Biochemist: The target is a NERD domain-containing protein from Rossellomorea, possibly just one domain of it, and the binder is a 63-residue minibinder.

Target sequence: MQTEAILRRLQPPDHPKRPIIEKDLKKRRAGYNGEKAVDYHLSFLTDKKYMIFNDLKLPLAPDYFQIDSLIVTPHYSLPIEIKNIAGTLTIDPEFNQLSKHYHGIETGYPDPITQAKRQMLFLQKWFYNNKLPCPPIEFLVVFSNPSTILRMADGHRLIFPYDKMIHAQNLVSEISKLNAKYNGEENEIIDLK

Starting design: MSEHRRRQRALAREALAGFDDPELVERALALLFAALDHPGSVVPLTVVLDSGRRVTLRLEAER

A model of the two together, with the target as the first chain:
Amino acid sequence: MQTEAILRRLQPPDHPKRPIIEKDLKKRRAGYNGEKAVDYHLSFLTDKKYMIFNDLKLPLAPDYFQIDSLIVTPHYSLPIEIKNIAGTLTIDPEFNQLSKHYHGIETGYPDPITQAKRQMLFLQKWFYNNKLPCPPIEFLVVFSNPSTILRMADGHRLIFPYDKMIHAQNLVSEISKLNAKYNGEENEIIDLK
Amino acid sequence: MSEHRRRQRALAREALAGFDDPELVERALALLFAALDHPGSVVPLTVVLDSGRRVTLRLEAER
């Protein structure tokens, strides 16, 4: 009965079985707190044996670094950078730039992949400095605004690292892929217990 | 260590009691207590146990 507070909602007319609730629909529409949108999606994970730290601030002398959301599993750690940006975002790998087009205005943004990679590297250094074994560290950049349109600049394919930029609604699917990668259904076949 | 921190450590260990993976538990505790060393920090933590049970904690550092 644990996560029965979690619900997915499916609008009744569009879905033969909708999760009934949901007072949460209003929160989705009212305007996002990006972390709450991510928490909502993570509540639909059916996997077990993991932890989620939100707004994790860790010391890395002489300063601190922050991770918006950190998922810790037995096999890997996943810092997630959360962006709540409306409009059409075009990713230009040639210049490591994200351009936003919104209501006829184009604005340049720093590449969020660079930020996510820095957080991954800081976390690796944190494990080293604390004399802890460092697990494999993955990363995702999650766009929590449902109106966001992500595009690659002409002539570019959606390949690493830009395939790590995802919409929040795809978060569970991407985590499932990571779990399959690290659980090693193909790699660790048998084990004598 | 202060009484407040001792209580938070006990709560965290209790929440993690359902795991049978000591390395995961040690990693989680190290992350948690490093974050709690930042004065005034609040560390929201969701734990999904081996059973699938979800436990949510909201741990607060001393001032």
């Amino acid at each position: 009965m644990q996560t029965e507070a979690i619900l997915r909602r499916l609008q009744p007319p569009d879905h033969p079985k909708r999760p009934i609730i949901e007072k949460d629909l209003k929160k989705r529409r009212a305007g996002y707190n990006g972390e709450k949108a991510v928490d909502y999606h993570l509540s639909f994970l059916t996997d077990k044996k993991y932890m989620i730290f939100n707004d994790l601030k860790l010391p890395l002398a002489p300063d601190y670094f922050q991770i918006d959301s950190l998922i810790v599993t037995p096999h890997y750690s996943l810092p997630i950078e959360i962006k709540n940006i409306a409009g059409t975002l075009t990713i230009d790998p040639e210049f490591n730039q994200l351009s936003k087009h919104y209501h006829g205005i184009e604005t340049g943004y720093p590449d969020p992949i660079t930020q996510a990679k820095r957080q991954m590297l800081f976390l690796q250094k944190w494990f080293y400095n604390n004399k802890l074994p460092c697990p494999p560290i993955e990363f995702l950049v999650v766009f929590s605004n449902p109106s966001t349109i992500l595009r690659m600049a002409d002539g570019h394919r959606l390949i690493f690292p830009y395939d790590k930029m995802i919409h929040a609604q795809n978060l569970v699917s991407e985590i499932s892929k990571l779990n399959a990668k690290y659980n090693g259904e193909e790699n660790e076949i048998i084990d004598l217990k | 260590m202060s009484e407040h921190r001792r209580r938070q450590r006990a709560l965290a260990r209790e929440a993690l009691a359902g795991f049978d993976d000591p390395e995961l538990v040690e990693r989680a505790l190290a992350l948690l207590f490093a974050a709690l060393d930042h004065p005034g920090s609040v560390v929201p933590l969701t734990v999904v146990l081996d059973s699938g049970r979800r436990v949510t904690l909201r741990l607060e550092a001393e001032r």

How do they sit together?

Structural biologist: The binder's first strand pairs with the target's backbone between Lys49 and Asn54. Its second helix lies against a largely hydrophobic patch that includes the target's Met51, Phe53 and Trp126. Every structure and outcome here is computed, and none rests on a binding measurement.

Biochemist: The first variant changes that helix: Leu24 to Thr, Arg27 to Tyr, Leu31 to Trp and Ala34 to Ile. What happens?

Structural biologist: It ranks far worse, and no reliable pose emerges. All four original residues touch the target, with Leu31 resting against its Phe53, Leu58, Leu70 and Trp126. Tryptophan may be too bulky there, but no single change can be blamed.

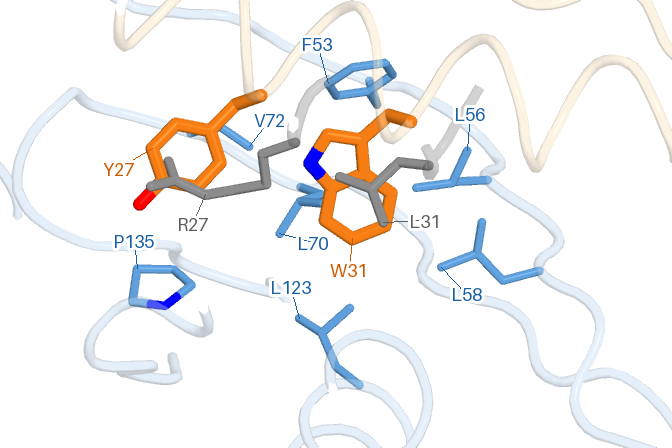
Leu31 to Trp and Arg27 to Tyr near the target's Phe53, Leu58 and Pro135, with old side chains gray, new ones orange and target residues blue. These views use one predicted model apiece and draw its polar contacts as dashes; the text counts only contacts that most of the models share.

Biochemist: What about Leu45 to Asn, in the binder's first strand?

Structural biologist: The modelled interaction gets much weaker. Leucine lies against the target's Met51 and Phe53, whereas asparagine only grazes Asn54. The binder shifts and loses backbone hydrogen bonds along the strand, suggesting that hydrophobic packing here helps hold the pairing in place.

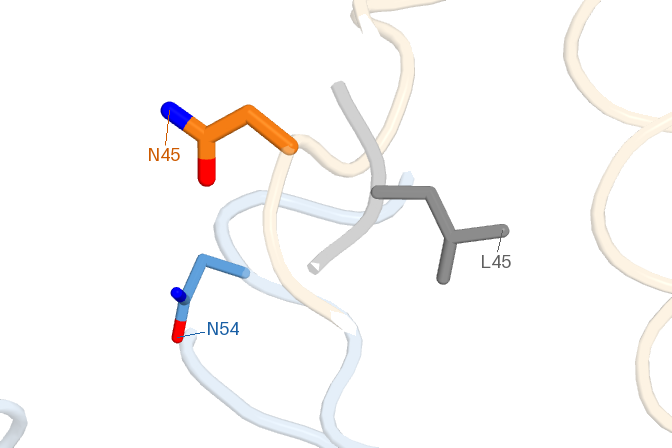
Leu45 to Asn beside the target's Asn54, with the old binder laid onto the new pose.

Biochemist: And Leu31 to Ile?

Structural biologist: That is predicted to bind better, and it becomes the working design. Isoleucine keeps the target's Phe53 and Trp126 but trades Leu58 and Leu70 for Leu56. It is just as hydrophobic and branches nearer the backbone, so shape probably matters. Elsewhere, the binder's Asp21 gains a salt bridge to the target's Lys49, and its Glu26 meets the target's Leu132.

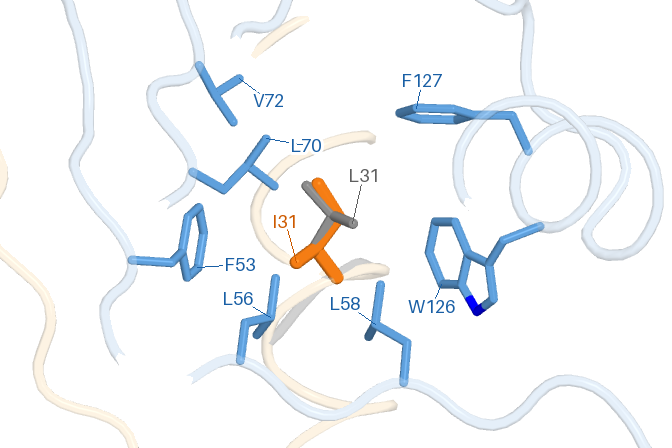
Leu31 to Ile among the target's Phe53, Leu56, Leu58, Leu70 and Trp126.

Biochemist: With that carried forward, how does Arg27 to Leu fare?

Structural biologist: It is expected to reduce affinity sharply. Arginine hydrogen-bonds to the backbone of the target's Thr73 and leans on Phe127 and Pro135. Leucine touches Val72 and Phe127, but its side chain cannot make that bond. The pose shifts, and the new Asp21 and Glu26 contacts disappear. In this setting, arginine may help position the helix.

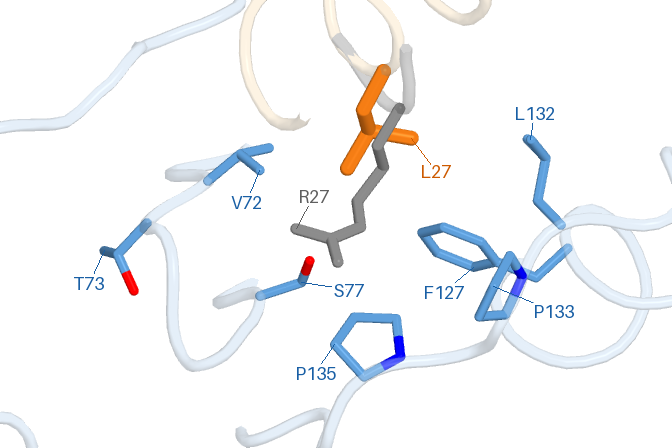
Arg27 to Leu near the target's Val72, Thr73, Phe127 and Pro135.

Biochemist: Back on the strand, what does Leu45 to Met do?

Structural biologist: It ranks worse. Methionine retains the target's Phe53 but lets go of Met51. Taken with the asparagine result, this suggests that the position needs both hydrophobicity and a shape that reaches the two residues.

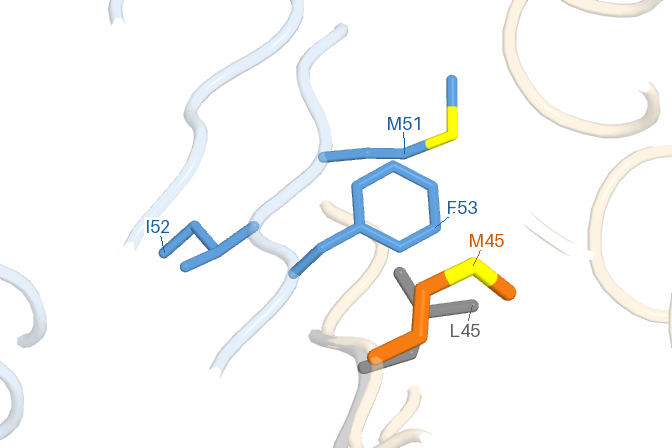
Leu45 to Met beside the target's Met51, Ile52 and Phe53.

Biochemist: Suppose we combine Glu23 to Thr, Glu26 to Gln, Ala30 to Val and Gly52 to Lys.

Structural biologist: That variant is predicted to bind far worse. Val30 sits more firmly than alanine against the target's Trp126 and Leu132, but Gln26 loses Leu132. Thr23 only brushes the target's Pro74, and Lys52 lacks glycine's glancing contact with its Lys48. The binder moves, taking Arg27 off the target's Phe127 and Ala34 off its Pro59. Which change drives this is unclear.

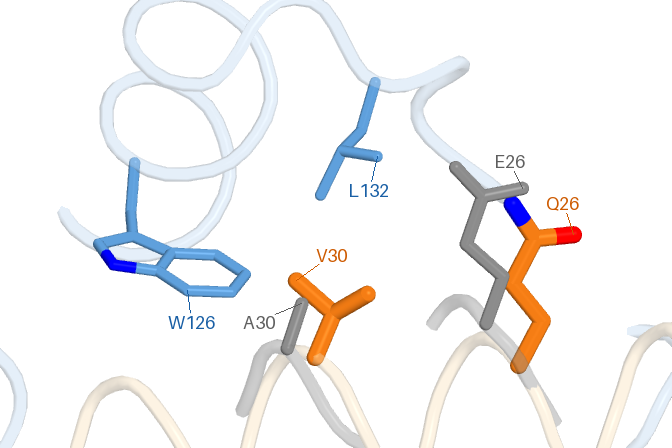
Ala30 to Val and Glu26 to Gln near the target's Trp126 and Leu132.

Biochemist: How about Ala34 to Ser?

Structural biologist: The modelled interaction gets weaker. Alanine nestles against the target's Pro59 and Trp126. Serine stays on Trp126 and hydrogen-bonds to it, but loses Pro59. The bond apparently does not repay the cost of putting a polar group in this hydrophobic spot.

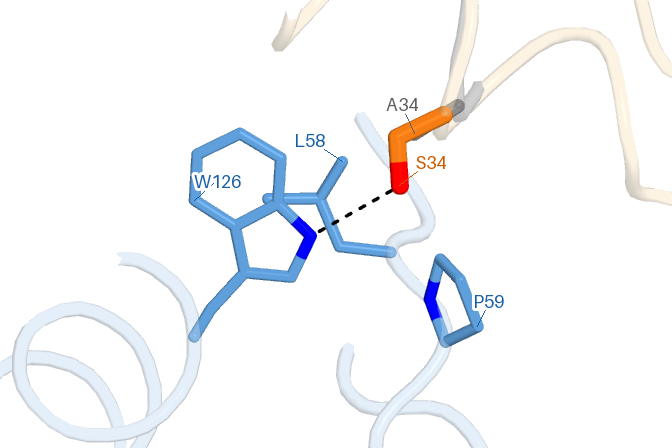
Ala34 to Ser beside the target's Leu58, Pro59 and Trp126.

Biochemist: And Ala34 to Asp?

Structural biologist: This is predicted to be very harmful. Aspartate keeps both of alanine's partners and hydrogen-bonds to the target's Trp126, though the binder's Asp21 and Glu26 lose their contacts. Stripping water from a charged group is expensive, which could explain why it fares worse than serine.

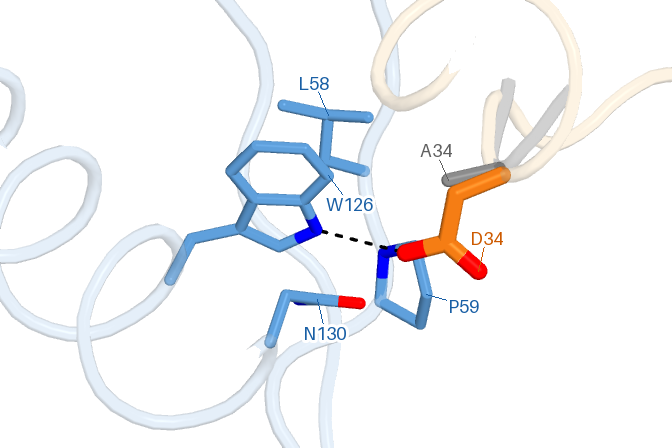
Ala34 to Asp near the target's Leu58, Pro59, Trp126 and Asn130.

Biochemist: What comes of Pro44 to Leu, in the binder's first strand?

Structural biologist: It is predicted to be harmless, with no real gain, so the working design stays. Leucine gives up proline's packing against the target's Asn54, but the backbone hydrogen bond to that residue survives. The ring itself seems dispensable.

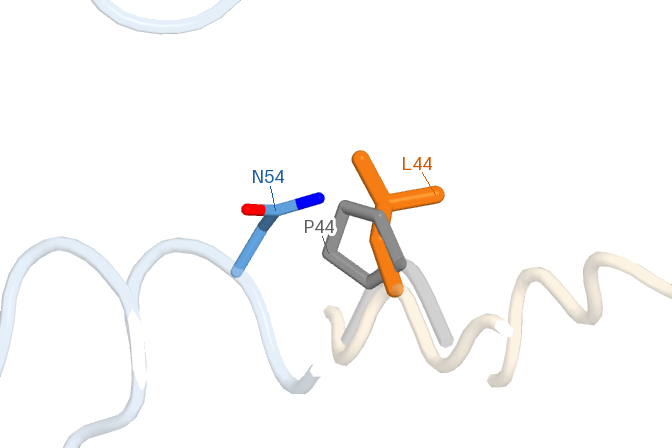
Pro44 to Leu beside the target's Asn54.

Biochemist: Further along, Val47 to Ala?

Structural biologist: It ranks about the same and is not kept. Alanine still reaches the target's Met51, as valine does. The binder's Asp21 and Glu26 contacts vanish here too, so their loss is unlikely to explain the earlier setbacks by itself.

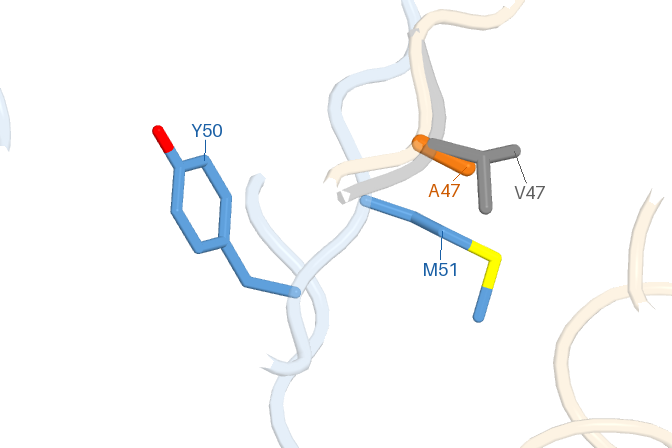
Val47 to Ala near the target's Tyr50 and Met51.

Biochemist: Now take Arg27 to Leu, Ala34 to Ser, His38 to Ile and Pro44 to Arg together.

Structural biologist: The combination is expected to enhance affinity, and all four changes enter the working design. Where His38 touches the target's Lys57 and Tyr64, Ile38 also reaches Leu58 and Pro59. Arg44 keeps the backbone bond to the target's Asn54 and adds a salt bridge to its Asp39. Leu27 rests on the target's Phe127 without the Thr73 bond, and Ser34 again hydrogen-bonds to Trp126.

Biochemist: Yet two of those changes are predicted to be harmful alone.

Structural biologist: Yes. The new contacts at binder positions 38 and 44 may outweigh them, or the changes may interact. Ile38, for example, covers the target's Pro59, which Ser34 leaves. No variant isolates Ile38 or Arg44, so the credit belongs to the set.

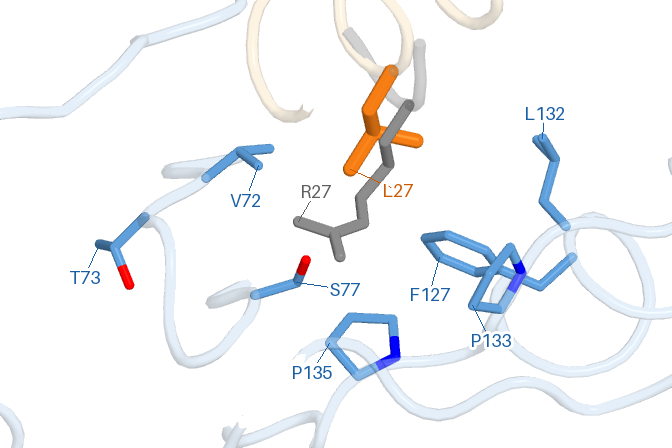
Arg27 to Leu near the target's Val72, Thr73, Phe127 and Pro135.

Biochemist: From there, what about Phe19 to Arg, Ala30 to Phe, Ala35 to Asp and Val43 to Tyr?

Structural biologist: That variant ranks worse. Phe19 lies on the target's Lys49 and Met51; arginine keeps Met51 but turns to Lys48, hydrogen-bonding to its backbone. Phe30 makes fuller contact than alanine with the target's Trp126 and Leu132, Asp35 loses alanine's light touch around Leu56, and Tyr43, like valine, only skims the target. The pose shifts, pulling the binder's Leu32 off the target's Phe53. Disturbed packing may be the cost, but the changes cannot be separated.

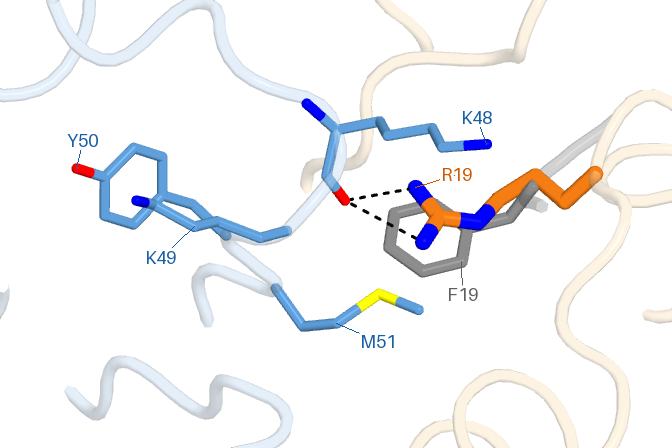
Phe19 to Arg near the target's Lys48, Lys49, Tyr50 and Met51.

Biochemist: What does Glu23 to Asp do?

Structural biologist: The modelled interaction is essentially unchanged, and the change is not kept. Neither side chain makes lasting contact with the target and the charge is the same, so little effect makes sense.

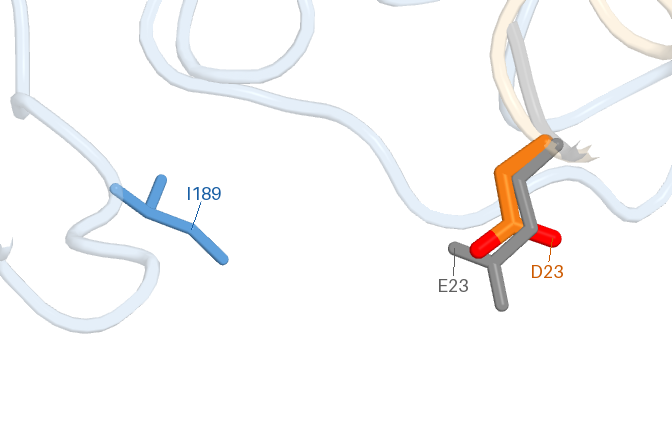
Glu23 to Asp, shown with the target's Ile189.

Biochemist: And Leu49 to Tyr, in the binder's first strand?

Structural biologist: It is predicted to bind better and joins the working design. Leucine has no persistent contact at this stage, and tyrosine merely grazes the target's Lys48, so direct contacts do not explain the gain. The strand may settle better: the binder's Leu45 now meets the target's Ile52, and its Val48 forms a backbone hydrogen bond with the target's Tyr50.

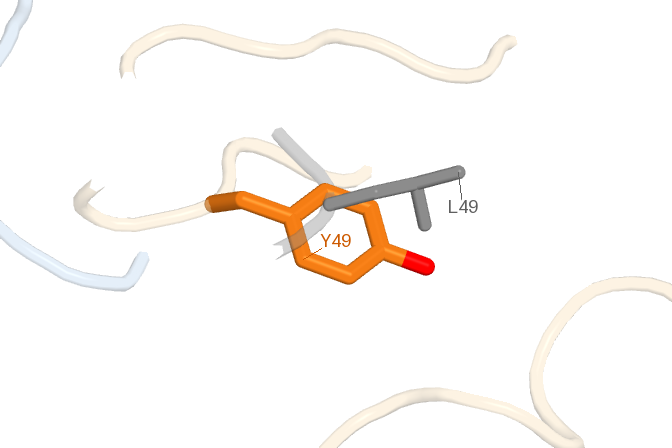
Leu49 to Tyr, with no target residue close enough to be drawn.

Biochemist: How do Leu24 to Glu, Ser34 to Asp, Ile38 to Ala and Arg44 to Val fare together?

Structural biologist: They are expected to reduce affinity, and none is kept. Leu24 touches the target's Met51, Val72, Thr73 and Pro74, while glutamate retains only Pro74. Ala38 holds only the target's Tyr64. Val44 preserves the backbone bond to the target's Asn54 but loses the Asp39 salt bridge, while also removing a positive charge near its Lys36. Asp34 keeps the bond to the target's Trp126 and regains Pro59, but brings a charge there. Any of these could contribute.

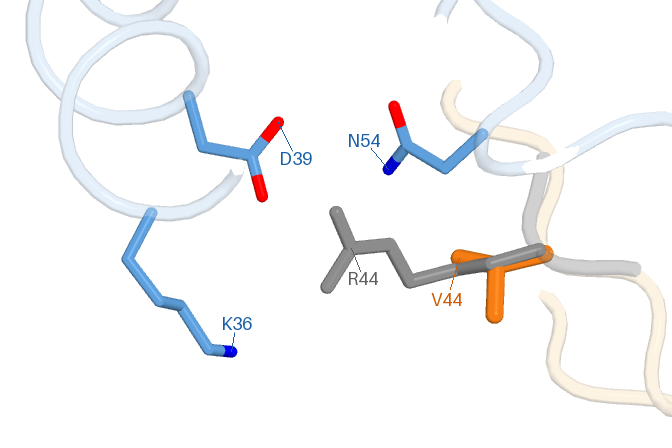
Arg44 to Val near the target's Lys36, Asp39 and Asn54.

Biochemist: Which design comes out best overall?

Structural biologist: The one carrying Arg27 to Leu, Leu31 to Ile, Ala34 to Ser, His38 to Ile, Pro44 to Arg and Leu49 to Tyr. It ranks far better than the start, and its interface is predicted with confidence.

Final design: MSEHRRRQRALAREALAGFDDPELVELALAILFSALDIPGSVVRLTVVYDSGRRVTLRLEAER

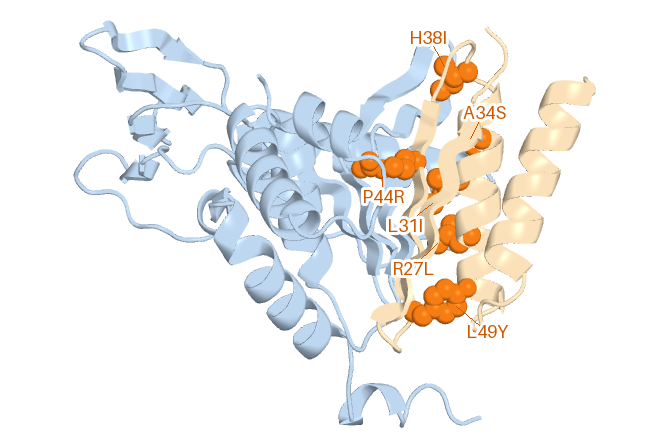
The whole final complex, with the target pale blue, the binder pale orange and side chains that differ from the start as orange spheres.

Biochemist: So what does this target want from a binder?

Structural biologist: The predictions favor a strand paired with the target's Tyr50, Ile52 and Asn54, backed by hydrophobic packing on its Met51, Phe53 and Trp126. The clearest preferences are at binder position 45, leucine over methionine or asparagine, and position 31, isoleucine over leucine. Tyrosine is favored at 49, perhaps indirectly, while 47 tolerates alanine.

Evidence from combined changes supports leucine at binder position 24, isoleucine at 38 against the target's Lys57, Leu58, Pro59 and Tyr64, and arginine at 44 facing its Asp39. Binder position 34 appears to need a small, uncharged side chain. Serine there and leucine at 27 are favored only as part of their combination; singly, alanine and arginine rank better.

The predictions argue against aspartate at 34, asparagine at 45, and trading hydrophobic fit for a hydrogen bond without compensation nearby.